Student: The target is a bAvd-like domain-containing protein from Pseudomonadota: MRLMTKLEELDAYTHTVLHQFPRIERHLLSAEMRGAMNKVMRQVVVAWKRKQKSAALFDLDVEVEVFRGLIRKAHRLGYINTERLEVWMRHTNEIGRMVGAWIKNEGGKAMQ

The starting design is a 69-residue minibinder: MDEDLRELIRQIESGKTDPERANNIVKALKEEFKKGANKELVLQVFEALLKRFPDNERARRAYEEIKAA

Where do they meet?

Tutor: The binder's first two helices face a mostly helical site, made of target residues between Pro22 and Glu32 and between Lys73 and Tyr79. It mixes hydrophobic side chains, such as Ile24 and Leu28, with charged ones, such as Glu25 and Lys73. Every structure and outcome here is computed, and none is measured.

Student: What does Asp4Lys + Lys16Trp do?

Tutor: It comes out far behind the start, our baseline, in the prediction. Binder Asp4, in helix 1, hydrogen-bonds to the backbone of target Arg23 and Ile24, while binder loop residue Lys16 only grazes target Arg76 and Leu77. The variant has no reliable pose, and either mutation could be responsible.

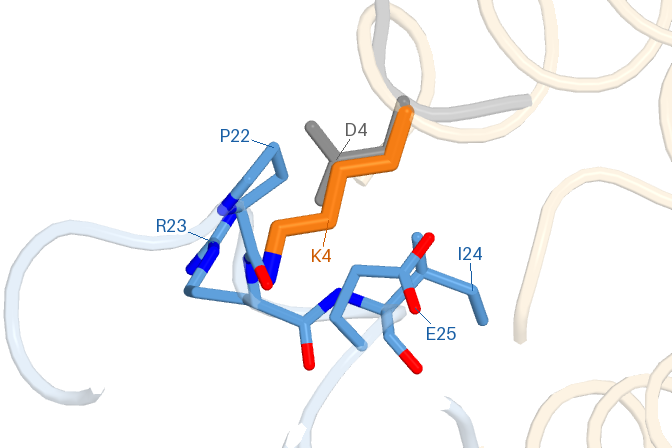
Asp4Lys overlaid on the baseline pose near target Arg23 and Ile24, with the old side chain gray, the new one orange and target residues blue. In every panel, a dashed line is a polar contact in that particular model; the discussion ignores those that don't recur across predictions.

Student: And Asn24Thr, in helix 2?

Tutor: It is much less likely to bind, by the model. Binder Asn24 hardly reaches target Leu28 and Glu32, so the contacts don't explain why the variant cannot be placed with confidence.

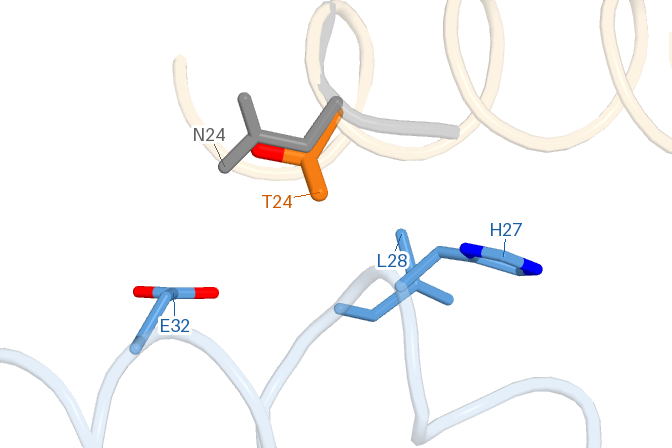
Asn24Thr overlaid on the baseline pose near target Leu28 and Glu32.

Student: How does Asp18Ile + Lys35Gln fare?

Tutor: By the score it is far inferior, with no dependable pose. Binder Asp18, in a loop, forms a salt bridge with target Lys73, whereas binder Lys35 just brushes target His27. Isoleucine cannot pair with that charge, which may contribute.

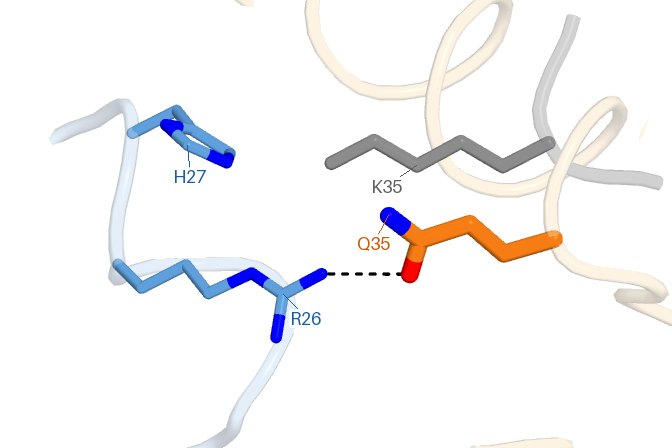
Lys35Gln beside target Arg26 and His27.

Student: What about Gln11Met + Ala62Leu?

Tutor: The prediction puts it far behind and leaves its placement uncertain. Binder Gln11, in helix 1, hydrogen-bonds to target Tyr79, and methionine lacks its polar amide. Binder Ala62, in helix 4, has no lasting target contact, though leucine there could affect the fold.

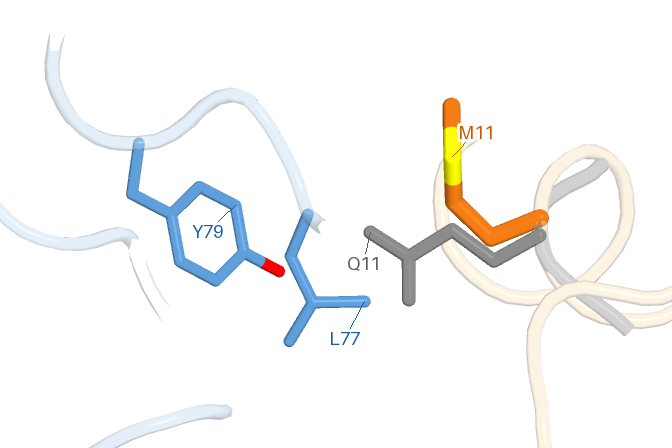
Gln11Met overlaid on the baseline pose near target Leu77 and Tyr79.

Student: What happens with Glu32Val in the binder?

Tutor: It comes out ahead in the prediction and becomes the baseline. The glutamate, in helix 2, only skims target Ile24 and His27; valine rests against both, and binder Glu31 now meets that histidine too. A compact nonpolar side chain probably suits the target's isoleucine better than a charge does.

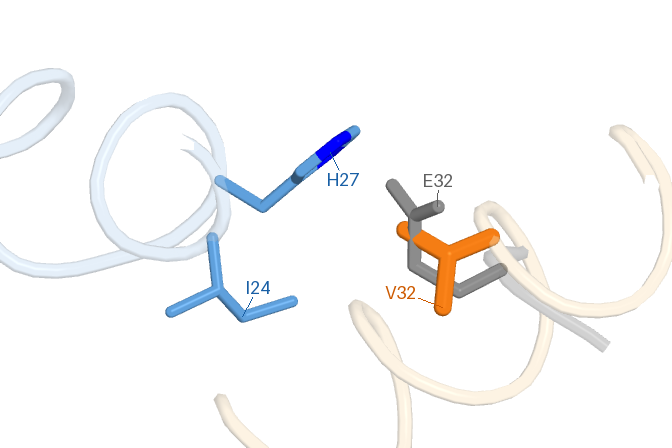
Glu32Val beside target Ile24 and His27.

Student: With Val32 in place, what does Gln11Leu + Asn24Leu do?

Tutor: Binding becomes much less likely, by the model, and no clear pose emerges. Leucine cannot keep binder Gln11's hydrogen bond to target Tyr79. That is a plausible cause, but the mutation at lightly contacting binder position 24 may matter too.

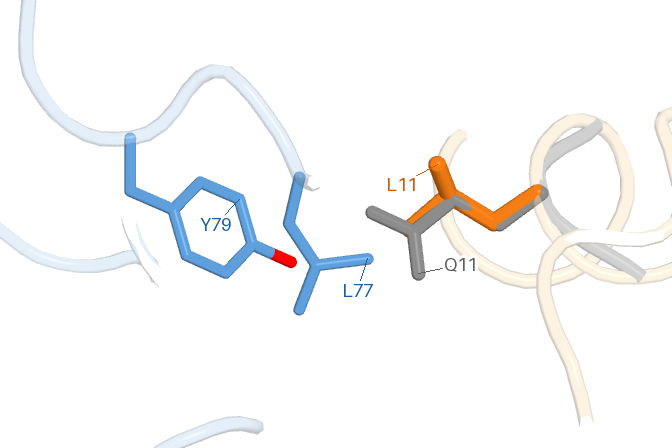
Gln11Leu overlaid on the baseline pose near target Leu77 and Tyr79.

Student: And Asp4Lys alone?

Tutor: It is far inferior by the score, without a trustworthy pose. Binder Asp4 lies against target Pro22 and Ile24 and bonds to the backbone of target Arg23 and Ile24. Aspartate can accept hydrogen bonds from backbone NH groups at the start of a helix. Lysine's side chain cannot, which probably explains the result.

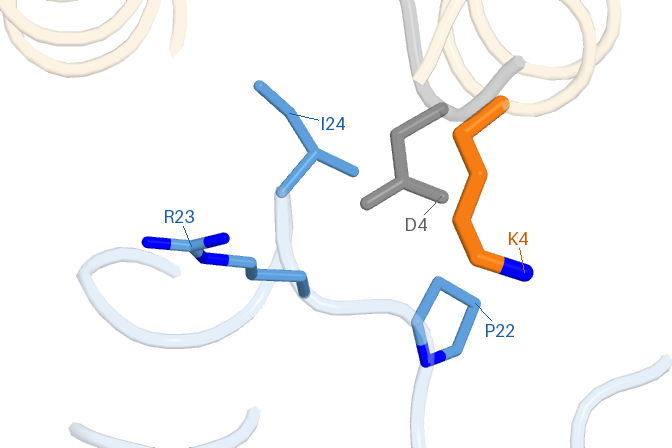
Asp4Lys beside target Pro22, Arg23 and Ile24.

Student: How about Met1Phe + Gln11Val?

Tutor: This pair falls far behind in the prediction. Binder Met1 normally leans on target Ile24, and binder Gln11 bonds to target Tyr79. The variant has no settled placement; the rigid ring may fit poorly, valine may leave the tyrosine without a partner, or both.

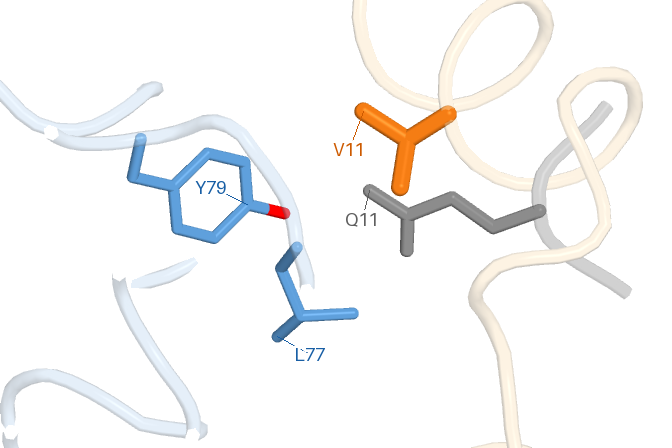
Gln11Val beside target Leu77 and Tyr79.

Student: What does Arg21Leu do?

Tutor: By the model, it is far less likely to bind. Binder Arg21, in helix 2, makes a salt bridge with target Glu25. Uncharged leucine gives no reliable pose, suggesting that hydrophobic bulk cannot replace that pairing.

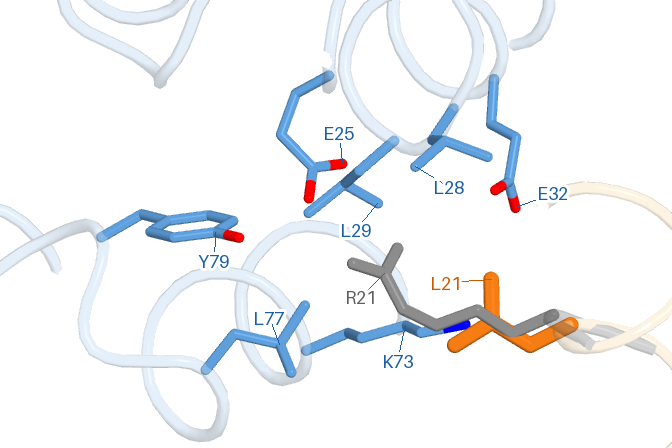
Arg21Leu overlaid on the baseline pose near target Glu25, Leu28 and Leu29.

Student: And Arg21Glu?

Tutor: It too is far inferior by the score, and its pose is uncertain. The salt bridge becomes impossible, and the new negative charge would probably repel target Glu25.

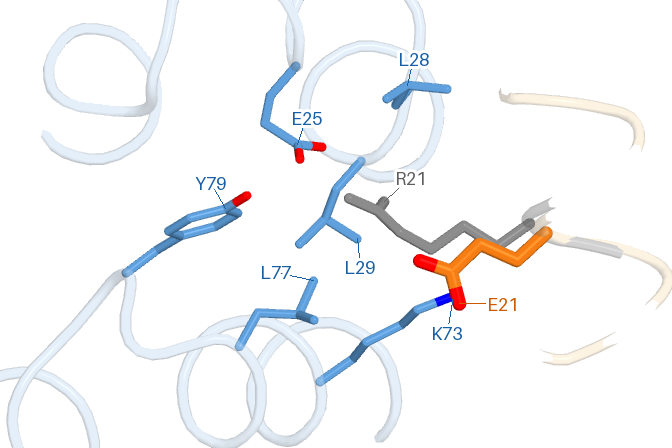
Arg21Glu overlaid on the baseline pose near target Glu25 and Lys73.

Student: What comes of Glu7Arg + Ser14Glu, both in helix 1?

Tutor: The variant is superior by the score, so both mutations join the baseline. Binder Glu7 has no consistent target contact, but arginine reaches target Pro22 and Tyr79, whose rings may suit its long chain and flat tip. Binder position 14 makes no stable contact either way, and binder Val32 loses its contact with target His27. Arginine looks the likelier contributor, though this pair cannot separate the two.

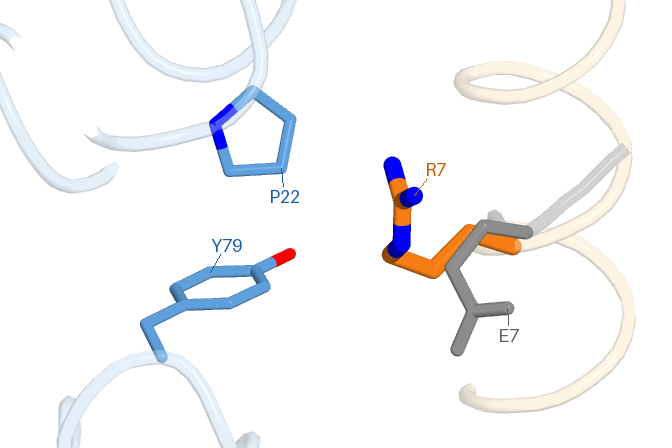
Glu7Arg beside target Pro22 and Tyr79.

Student: What about Glu31Ser?

Tutor: It comes out about level in the prediction, and the baseline keeps Glu31. That helix 2 glutamate rests on target His27, which serine scarcely reaches, so the contact seems to count for little.

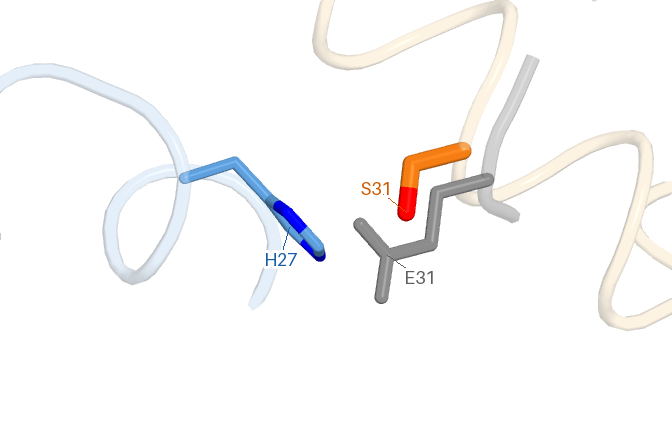
Glu31Ser beside target His27.

Student: And Gln11Tyr + Glu31Arg?

Tutor: That variant is much less likely to bind, by the model, and cannot be placed reliably. In the baseline, binder Gln11 sits against target Leu77 while bonding to target Tyr79, and a bulky ring may not fit there. The charge reversal beside target His27 could also contribute.

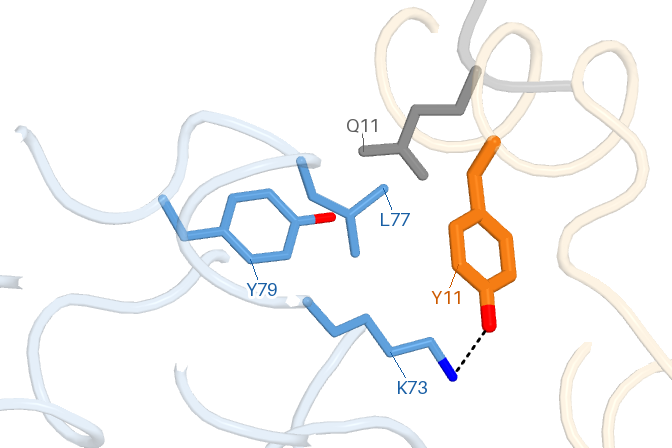
Gln11Tyr beside target Lys73, Leu77 and Tyr79.

Student: How does Arg21Lys + Ile25Val compare?

Tutor: It lands far behind in the prediction, with no convincing pose. Lysine keeps the charge but may lack arginine's reach toward target Glu25. Valine shortens binder Ile25, which lies against target Leu28. Both mutations are conservative, and either could be the problem.

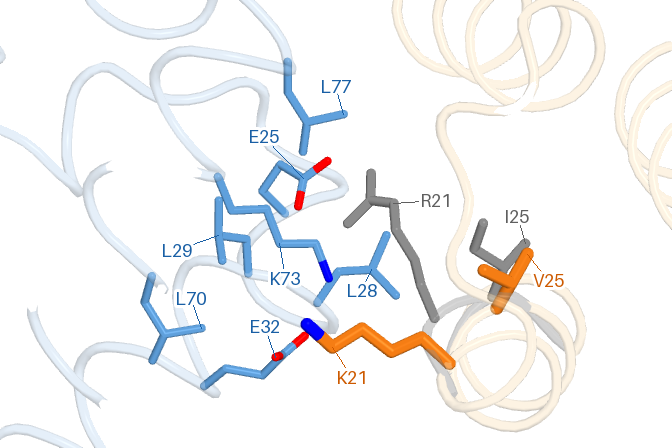
Arg21Lys + Ile25Val overlaid on the baseline pose near target Glu25 and Leu28.

Student: What does Asp18Val + Ala28Val do?

Tutor: It is inferior by the score. The salt bridge to target Lys73 disappears, and binder Arg21 now sits near that like charge. Binder Val28 adds target Ile24 to alanine's contacts with target His27 and Leu28, but binder Met1 and Glu31 lose their packing. The losses apparently outweigh the gain.

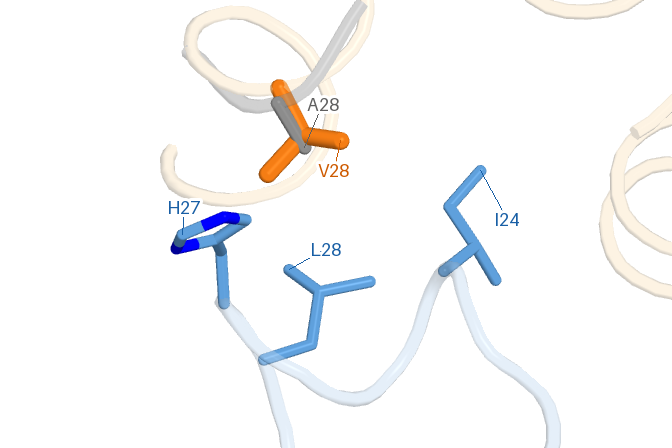
Ala28Val beside target Ile24, His27 and Leu28.

Student: And Asn24Ile?

Tutor: It comes out behind in the prediction. Isoleucine presses against target Leu28 and Glu32, which asparagine only grazes, and binder Glu31 gains a hydrogen bond to target His27. These added contacts don't explain the decline.

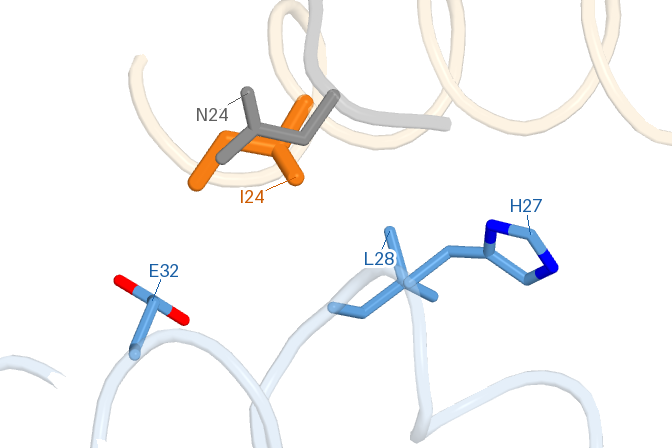
Asn24Ile beside target His27, Leu28 and Glu32.

Student: What about Arg7Ala + Lys16Gly?

Tutor: The model makes it far less likely to bind. Alanine gives up arginine's contacts with target Pro22 and Tyr79, and binder Leu8 comes off target Ile24, although binder Val32 regains target His27. Glycine still brushes target Leu77 but no longer Arg76, and may loosen the binder's loop. This fits a role for binder Arg7 without isolating it.

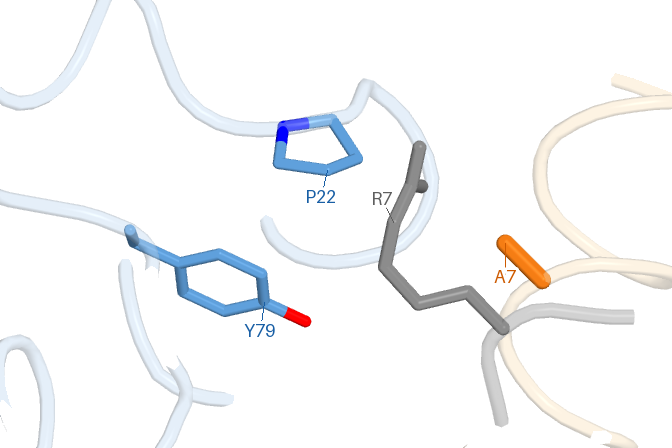
Arg7Ala beside target Pro22 and Tyr79.

Student: How does Asp4Glu + Asp18Leu fare?

Tutor: By the score it is far inferior, and its pose is unresolved. Glutamate keeps the charge, but its extra length may spoil the bonds to the backbone of target Arg23 and Ile24. Leucine also removes the salt bridge to target Lys73, so the blame cannot be assigned.

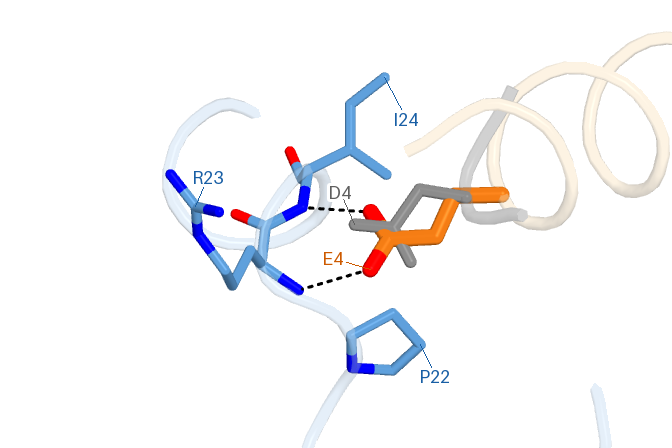
Asp4Glu beside target Pro22, Arg23 and Ile24.

Student: Which design ranks highest overall?

Tutor: The one with Glu7Arg + Ser14Glu + Glu32Val, which is far ahead of the start in the prediction and has a confidently modelled interface: MDEDLRRLIRQIEEGKTDPERANNIVKALKEVFKKGANKELVLQVFEALLKRFPDNERARRAYEEIKAA

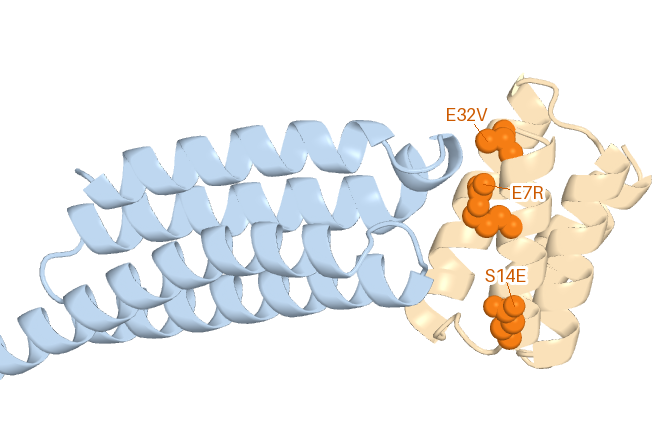
The final complex, target pale blue and binder pale orange, with side chains that differ from the start as orange spheres.

Student: So what does this target want from a binder?

Tutor: The predictions favor nonpolar packing combined with well-matched polar partners. Binder Met1, Leu8 and Val32 cover target Ile24, binder Ile25 and Ala28 cover target Leu28, and the binder's long Arg7 lies on target Pro22 and Tyr79. The polar set is a short acid at binder position 4 for the target backbone, glutamine at 11 for target Tyr79, aspartate at 18 for target Lys73, and arginine at 21 for target Glu25.

On the binder, single mutations argue against lysine at 4, leucine or glutamate at 21, threonine or isoleucine at 24, and glutamate at 32. Replacing Gln11 or Asp18 is also disfavored, though only paired mutations test them. Position 31 tolerates serine, and extra contacts alone do not ensure better predicted binding.